The target is the PilT protein domain protein, from Bacteria.

Target sequence: MNEKTPAIFLDTDVILDLLLKREPHFISARTLFARIETGQIQGFTSALVLWNIYYLVEKYASRKIARARVAKLRILLSILPVDDRIIEQALQSDIKDFEDAVQLFAARSQGIQTLITRNKKDYPKAEIQVMTPREFLETLYSAG

Starting nanobody, numbered sequentially from its first residue: EVQLVESGGGLVQAGGSLRLSCVASGIIKSPSLMAWYRQPPGNERDWVATILGDETDYADSVKGRFTVSRDNAKNTLYLQMNSLEPEDTATYYCWDDKRQIWGQGTLVTVSS

Folding the sequences together gives this model.
């Protein structure tokens, strides 16, 4: 679309902070998504993240709600594939949580240079920018 | 040390207007995501509006009636509340996301 539009990968927790209104993280997640909705930010996530969202929302609420939430998310966000190569890279990494490793390598496989998380410590030696929602929003401010 | 102090609350009849202020004391050197929340009697604190730079965002329940704005020279966040309804009765709090601090709150009561 626009070469100047920032591209970011959103991990599961950032999306859950929005959907579940988890304080104190809610408003920064909400603010990111508002800018994705208007096209100011190009948002990415992975198929694994959407599976996890479906599972949690189905468990917490209902299948009908889970289907609606995932349908809306896949329209709003670009969904990155997870293949065997990404699994291999995740297994070889120093990242303790396997899901986090898969998310990082899914982002890197498609050249996404920024991963958004609330826990930067989960992504040691990521070789791309790892930022909280608040930190990322602040960069848009100073870049302008 | 930064502190947030809300003011401007009071009793107002339905259909009326109020303007709330939130003054930040101390040094604020970089832009911050700021927000208004409200806590109705007996209920959880809930998000009302957000401002970052020139961008604003609103909860559906207040969209079109409330306007958030900021005066950076005065370190002050405002909430203009129009067409007030009894359901808007709550203690209103401001929030500075970067510093993770709440104000002490200001009570708004909307009577029918």
């Amino acid at each position: 679309m626009n070469e100047k539009t920032p591209a970011i990968f959103l991990d599961t927790d950032v999306i859950l902070d929005l959907l579940l209104k988890r304080e104190p993280h809610f408003i920064s997640a909400r603010t990111l998504f508002a800018r994705i909705e208007t096209g100011q930010i190009q948002g990415f996530t992975s198929a694994l993240v959407l599976w996890n969202i479906y599972y949690l929302v189905e468990k917490y609420a209902s299948r009908k709600i889970a289907r609606a939430r995932v349908a809306k998310l896949r329209i709003l966000l670009s969904i990155l594939p997870v293949d065997d190569r990404i699994i291999e890279q995740a297994l070889q990494s120093d990242i303790k949580d396997f899901e986090d490793a898969v998310q990082l390598f899914a982002a890197r496989s498609q050249g996404i240079q920024t991963l958004i998380t609330r826990n930067k410590k989960d992504y040691p030696k990521a070789e791309i920018q790892v930022m909280t929602p608040r930190e990322f929003l602040e960069t848009l401010y100073s870049a302008g | 040390e930064v502190q947030l102090v809300e003011s401007g609350g009071g009793l107002v009849q339905a259909g009326g207007s109020l303007r709330l202020s939130c003054v930040a004391s101390g040094i604020i050197k970089s832009p911050s995501l700021m927000a208004w929340y409200r806590q109705p009697p007996g209920n959880e604190r809930d998000w009302v509006a957000t401002i970052l730079g020139d961008e604003t965002d609103y909860a559906d329940s207040v969209k079109g009636r409330f306007t958030v704005s900021r005066d950076n020279a005065k370190n002050t966040l405002y909430l203009q509340m129009n067409s007030l309804e009894p359901e808007d009765t709550a203690t209103y709090y401001c929030w500075d996301d970067k510093r993770q601090i709440w104000g002490q709150g200001t009570l708004v009561t909307v009577s029918s």

Every structure and every binding effect described here was computed; none was measured in a laboratory.

## Ala35Ile

Introduced into the starting design, Ala35Ile produced a large predicted loss in binding to the target. Residue 35 is in CDR1, and the original alanine made only slight contact with the target's Ile27, a helix residue. With isoleucine there, the model could no longer place the nanobody on the target with confidence, so no new contacts can be read. Both side chains are nonpolar, which points to size: the larger one probably did not fit. The starting design remained the best so far.

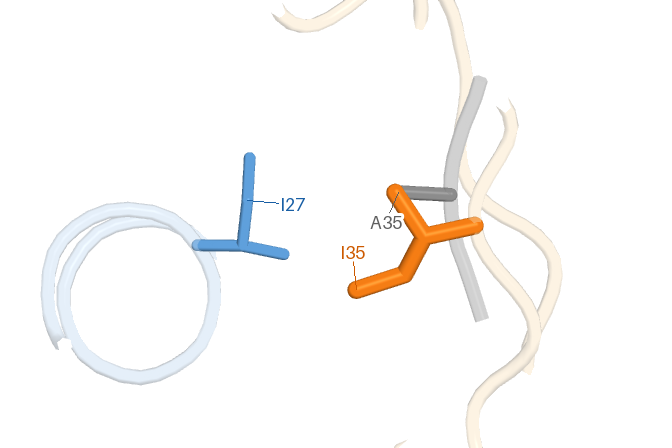
In this close-up of Ala35Ile, the old side chain is gray, the new one orange and the target's Ile27 blue. Only one of the repeated predictions is pictured each time, with dashes for its possible hydrogen bonds; the text goes by what most predictions agree on, which may be fewer bonds.

## Gly53Ser

Variant Gly53Ser, scored against the target: essentially no change in predicted affinity. Gly53 sits in CDR2, where its backbone hydrogen-bonded to the target's Tyr141. In the variant that bond was gone, and the serine side chain rested against Tyr141 instead. Nearby, the binder's Glu55 gained a salt bridge with the target's Arg35. A lost hydrogen bond offset by new contacts would fit the even result. Gly53 was kept.

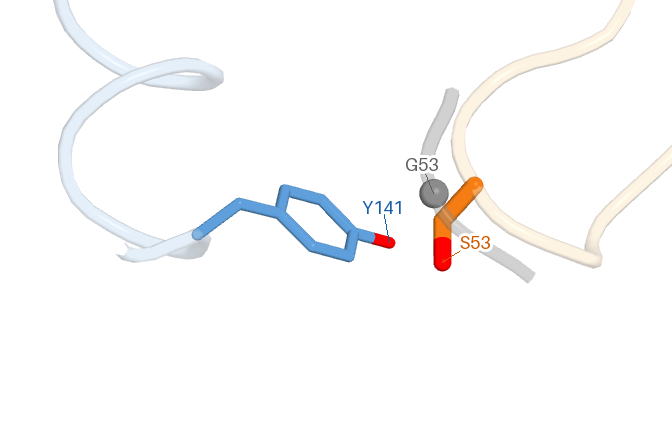
Close-up of Gly53Ser with the target's Tyr141.

## Leu33Pro

For the Leu33Pro variant, the predicted strength of binding shrank. Leu33, in CDR1, had packed against the target's Ile27, Ser28 and Thr31, which lie along one helix. Proline only grazed Ile27 and Thr31 and lost touch with Ser28. Its smaller side chain probably filled the space less well. The binder's Lys63 also moved away from the target's Arg30; as both are positively charged, that shift does not explain a loss. Leu33 stayed in the best design so far.

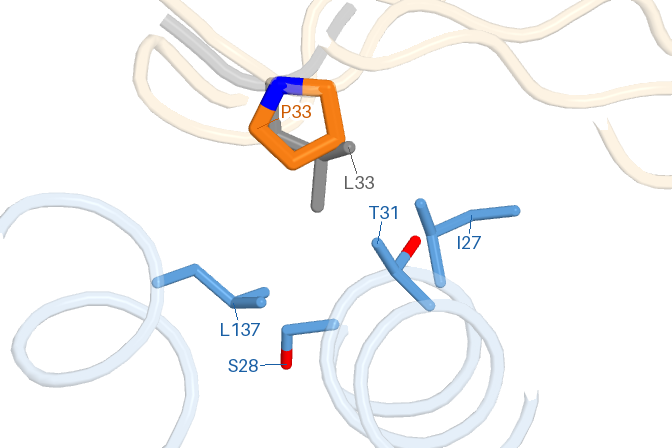
Close-up of Leu33Pro with the target's Ile27, Ser28, Thr31 and Leu137.

## Asp57Phe

Asp57Phe — predicted call: much worse. Asp57 belongs to CDR2, and its negative charge formed a salt bridge with the target's Arg30. Phenylalanine has no charge to offer that arginine, and the model found no reliable placement for the variant. Loss of the charge pair is the likeliest reason, although the aromatic ring is also much bulkier than aspartate. The starting design was still the one to beat.

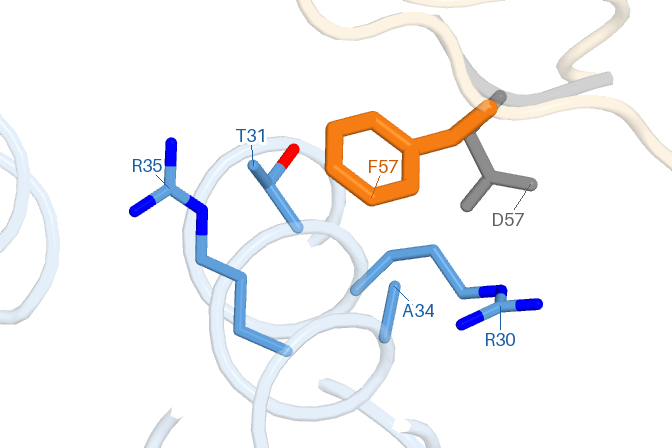
Close-up of Asp57Phe with the target's Arg30, Thr31, Ala34 and Arg35.

## Asp57Tyr

Introduced into the best design so far, Asp57Tyr produced a large predicted loss in binding to the target. This mutation replaced the same CDR2 aspartate, and with it the salt bridge to the target's Arg30. Tyrosine carries a hydroxyl group, so it is more polar than phenylalanine, but it is normally uncharged. Again the modelled complex was not dependable. Polarity alone apparently could not stand in for a negative charge at a site facing arginine. Asp57 was retained.

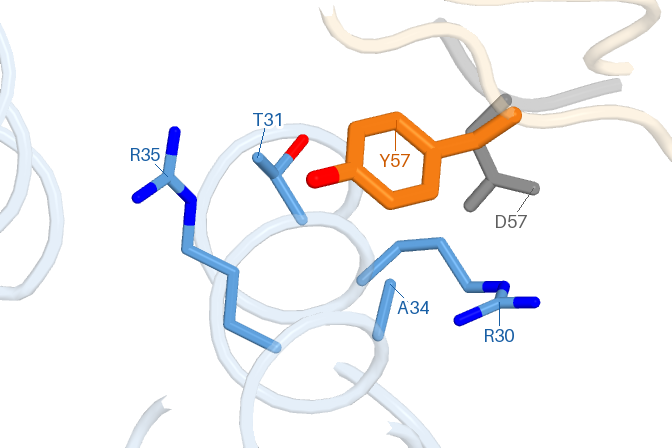
Close-up of Asp57Tyr with the target's Arg30, Thr31, Ala34 and Arg35.

## Lys98Leu

Variant Lys98Leu, scored against the target: a loss in predicted affinity. Lys98, in CDR3, lay at the edge of the interface, just touching the target's Arg134 and Glu138. Leucine touched the same two residues just as lightly. Elsewhere, the binder's Thr50 came to rest on the target's Ile27, and the backbone of Asp97 gained a hydrogen bond to Arg134. These contacts do not explain the loss, since none disappeared and two were added. Lys98 stayed in place.

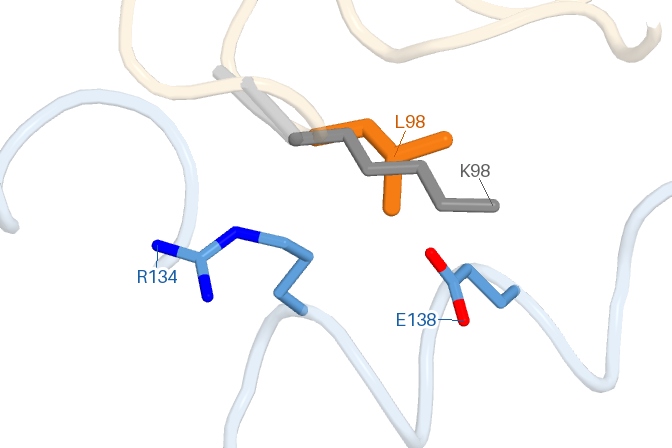
Close-up of Lys98Leu with the target's Arg134 and Glu138.

## Leu52Ile

For the Leu52Ile variant, the predicted strength of binding grew. Leu52, in CDR2, had packed on the target's Leu137 and Tyr141. Isoleucine kept the contact with Tyr141 but not the one with Leu137, while the binder's Glu55 newly packed on Tyr141. The two side chains are equally nonpolar and the same size, differing only in where they branch, so a better fit of shape around Tyr141 is a reasonable inference. This variant became the best design so far, and Ile52 was carried forward.

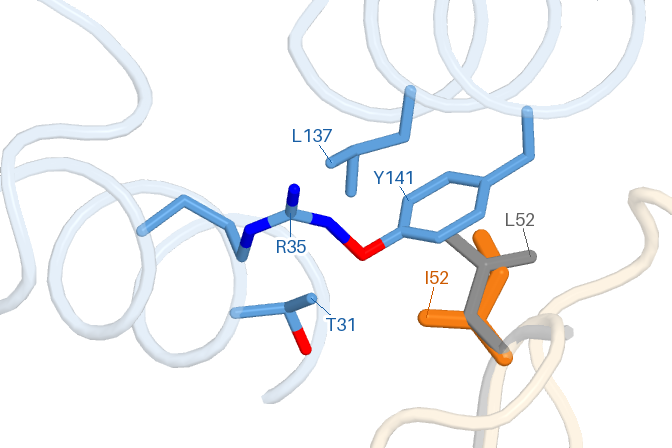
Close-up of Leu52Ile with the target's Thr31, Arg35, Leu137 and Tyr141.

## Leu33Tyr

Leu33Tyr — predicted call: much worse. In the design carrying Ile52, Leu33 still packed on the target's Ile27, Ser28 and Thr31. Tyrosine put a larger, aromatic side chain with a hydroxyl group at this CDR1 position, and the model gave no trustworthy arrangement of the two proteins. Leucine already lay close against the helix, so the extra bulk probably could not be accommodated. Leu33 was left as it was.

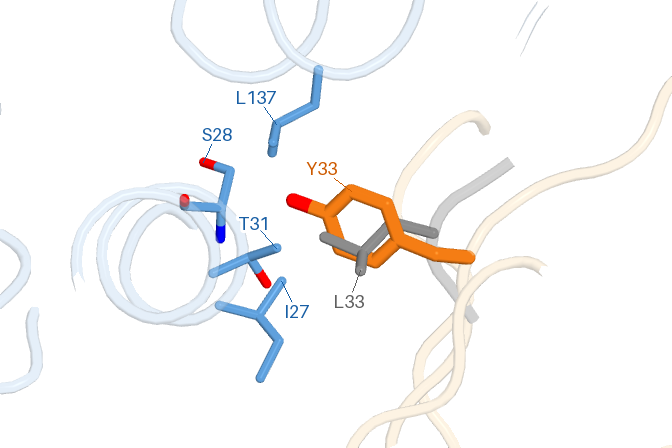
Close-up of Leu33Tyr with the target's Ile27, Ser28, Thr31 and Leu137.

## Ala35Arg

Introduced into the best design so far, Ala35Arg produced a large predicted loss in binding to the target. The CDR1 alanine still made only a light contact with the target's Ile27. Arginine is far longer and positively charged, and the computed complex lost its confident placement. As with isoleucine at this position, size is a likely problem; here a charge was also brought up to a nonpolar neighbor. Ala35 remained.

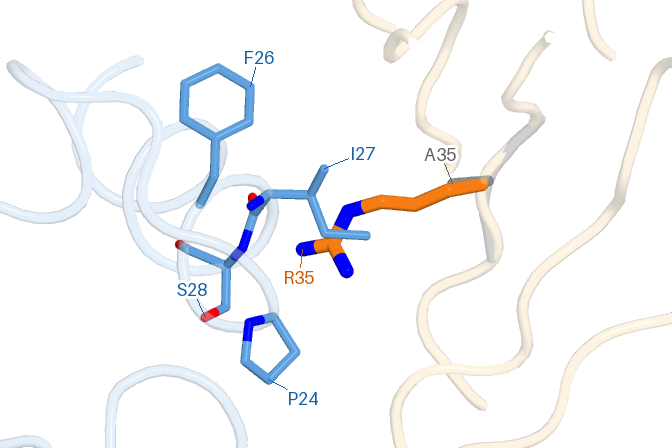
Close-up of Ala35Arg, laid onto the earlier design's pose, with the target's Pro24, Phe26, Ile27 and Ser28.

## Leu33Phe

Variant Leu33Phe, scored against the target: a large loss in predicted affinity. Leu33 was packing on the target's Ile27, Ser28 and Thr31, and phenylalanine would have kept the surface nonpolar. Even so, no believable binding arrangement came out of the model. Because this aromatic ring lacks tyrosine's hydroxyl group, the result suggests that bulk, more than polarity, was the trouble with rings at this CDR1 position. The design with Leu33 and Ile52 still led.

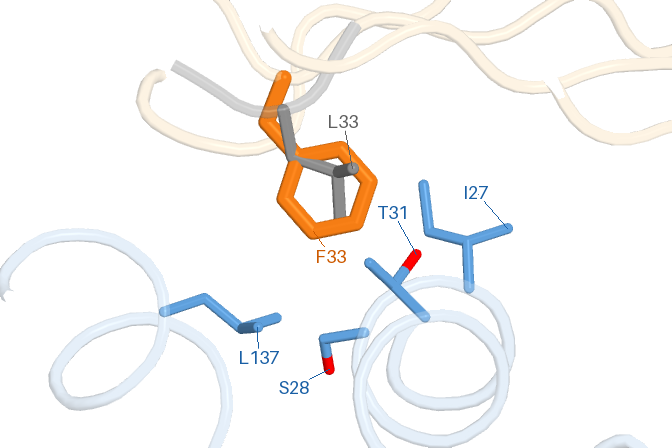
Close-up of Leu33Phe with the target's Ile27, Ser28, Thr31 and Leu137.

## Asp97Ile

For the Asp97Ile variant, the predicted strength of binding shrank greatly. Asp97, in CDR3, did two jobs: it packed on the target's Ile27 and formed a salt bridge with the target's Arg134. Isoleucine could in principle suit the first, but it has no charge for the second. The model could not settle on a position for the variant, which suggests that the negative charge opposite Arg134 matters. Asp97 was kept.

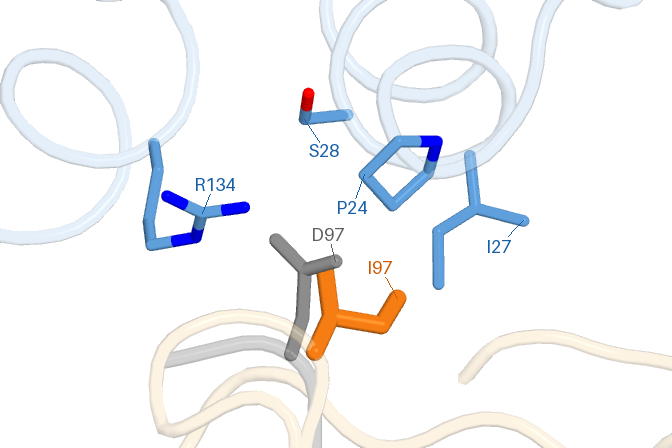
Close-up of Asp97Ile, laid onto the earlier design's pose, with the target's Pro24, Ile27, Ser28 and Arg134.

## Asp97Glu

Asp97Glu — predicted call: worse. This mutation preserved the negative charge in CDR3 and lengthened the side chain by one carbon. Glutamate still packed on the target's Ile27, kept the salt bridge with Arg134 and also packed on that arginine. However, the binder's Leu33 lost its contact with the target's Thr31. The longer side chain may have shifted the fit slightly, so that charge alone was not enough. Aspartate stayed in the best design so far.

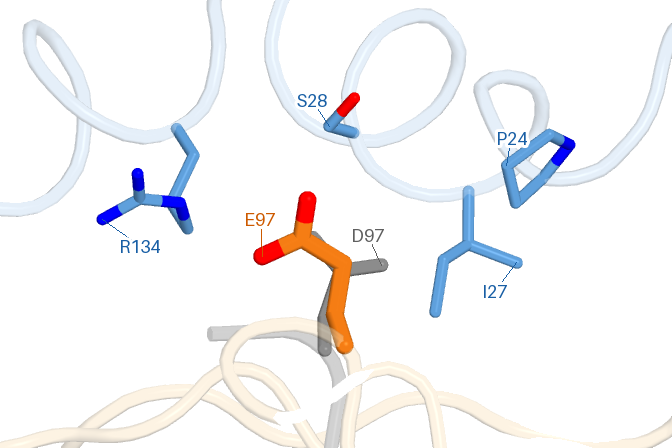
Close-up of Asp97Glu with the target's Pro24, Ile27, Ser28 and Arg134.

## Asp97Trp

Introduced into the best design so far, Asp97Trp produced a large predicted loss in binding to the target. Tryptophan replaced a small, negatively charged side chain with a large, uncharged, aromatic one. That removed the partner of the target's Arg134, and the modelled placement was no longer reliable. Lost charge and added bulk both probably counted against it, and this variant cannot separate them. Asp97 held its place.

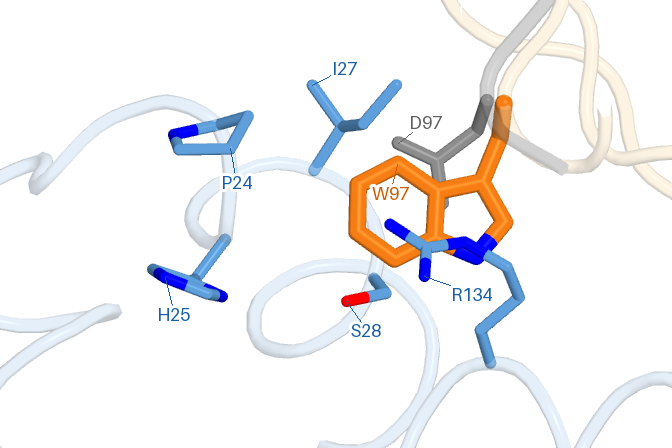
Close-up of Asp97Trp, laid onto the earlier design's pose, with the target's Pro24, His25, Ile27, Ser28 and Arg134.

## Thr50Pro

Variant Thr50Pro, scored against the target: a gain in predicted affinity. Thr50, in CDR2, had barely met the target's Ile27 and Thr31; proline packed on Ile27. Around it, the binder's Ala35 also packed on Ile27, Glu55 gained a hydrogen bond to the target's Gln40, and Asp57 exchanged its salt bridge with Arg30 for one with Arg35. Leu33 and Asp97 both gave up their contacts with Ile27. A nonpolar side chain against Ile27 plausibly helped, though its share cannot be separated from the surrounding shifts. Pro50 joined Ile52 in the best design so far.

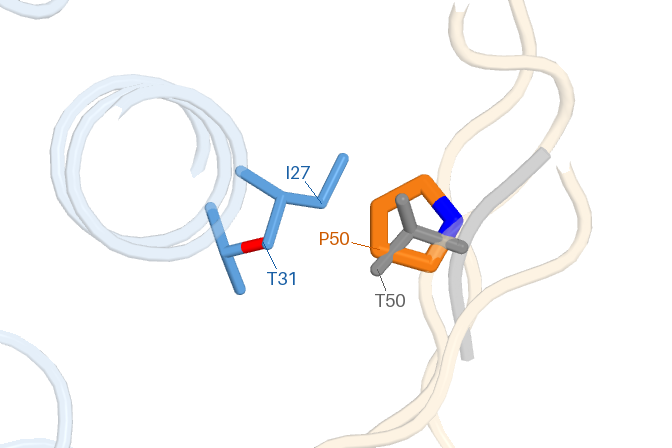
Close-up of Thr50Pro with the target's Ile27 and Thr31.

## Pro50Ile

For the Pro50Ile variant, the predicted strength of binding shrank. Isoleucine packed on the target's Ile27, as proline had, and on Arg30 too. Leu33 regained its contact with Ile27, but Pro31 lost Glu138 and Trp47 lost Ile27. The salt bridge of Asp57 returned from Arg35 to Arg30. Nonpolar contact at position 50 was therefore not sufficient; proline's compact, rigid ring may suit this spot better. Pro50 was retained.

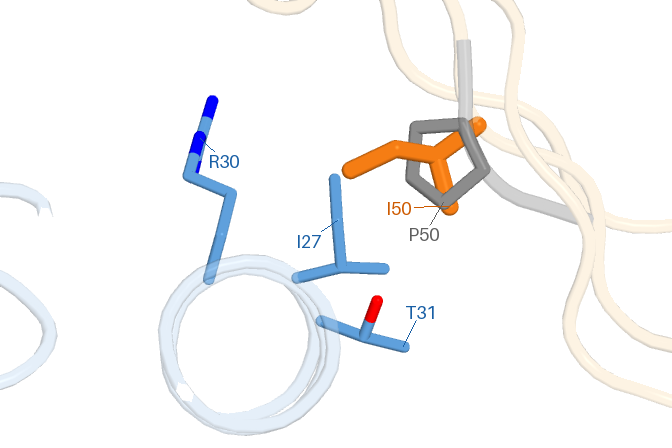
Close-up of Pro50Ile with the target's Ile27, Arg30 and Thr31.

## Leu33Arg

Leu33Arg — predicted call: much worse. In the design with Pro50 and Ile52, Leu33 packed on the target's Ser28 and Thr31. Arginine exchanged this nonpolar CDR1 side chain for a longer, positively charged one, and the model offered no confident complex. Extra length and an added charge are both likely reasons. Leu33 stayed.

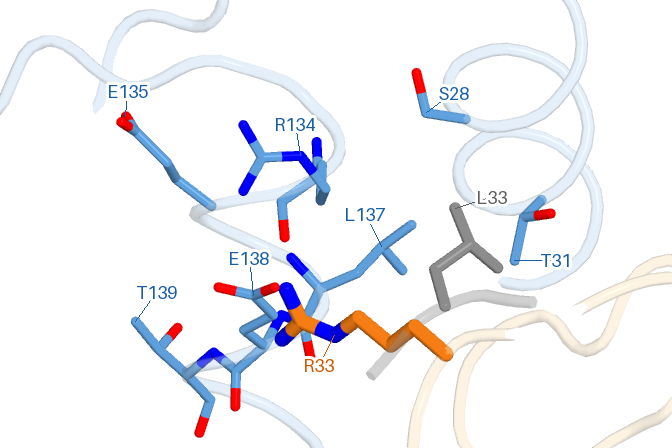
Close-up of Leu33Arg, laid onto the earlier design's pose, with the target's Ser28, Thr31, Arg134, Glu135, Leu137, Glu138 and Thr139.

## The overall best design

The best design overall was the starting nanobody with Leu52Ile and Thr50Pro. Its predicted binding was far better than the starting design's, and its modelled interface was confident.

Final nanobody: EVQLVESGGGLVQAGGSLRLSCVASGIIKSPSLMAWYRQPPGNERDWVAPIIGDETDYADSVKGRFTVSRDNAKNTLYLQMNSLEPEDTATYYCWDDKRQIWGQGTLVTVSS

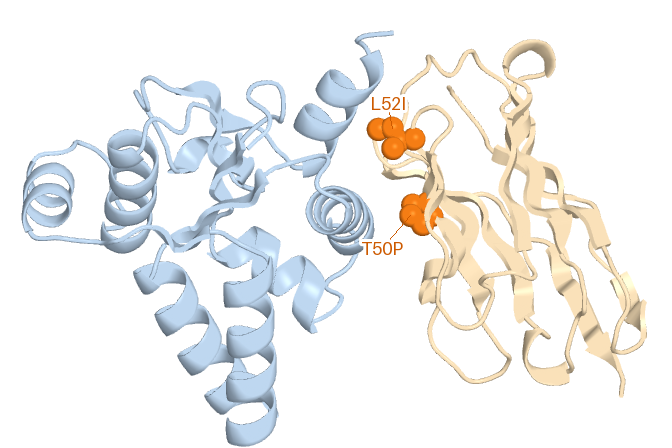
The whole final complex, with the target pale blue, the binder pale orange and the side chains that differ from the start shown as orange spheres.

## What this target wants from a binder

The predictions favor negative charge facing the target's arginines. Asp57 paired with Arg30 or Arg35, and neither aromatic replacement was tolerated. Asp97 paired with Arg134; glutamate kept that pair but still scored worse, so the shorter acid is preferred.

Against the helix containing Ile27, Ser28 and Thr31, the predictions favor close-fitting nonpolar side chains. Leucine was the best of the five residues modelled at position 33: proline lost contact, while aromatic rings and arginine fared much worse. Position 35 favors small alanine over isoleucine or arginine. Position 50 favors proline over both threonine and isoleucine, although neighboring contacts shifted each time. At position 52, isoleucine beside Tyr141 did better than leucine.

Position 53 accepted glycine or serine about equally. Lys98 is best kept, for reasons the contacts do not show. Tyr37 with Glu23, Asp46 with Lys21, and Trp47, Trp95 and Gln100 at their nonpolar contacts were present at the start and the end, but were never varied, so their importance is only expected.

What to avoid, on these predictions, is bulk at positions 33 and 35, and the loss of negative charge at 57 and 97.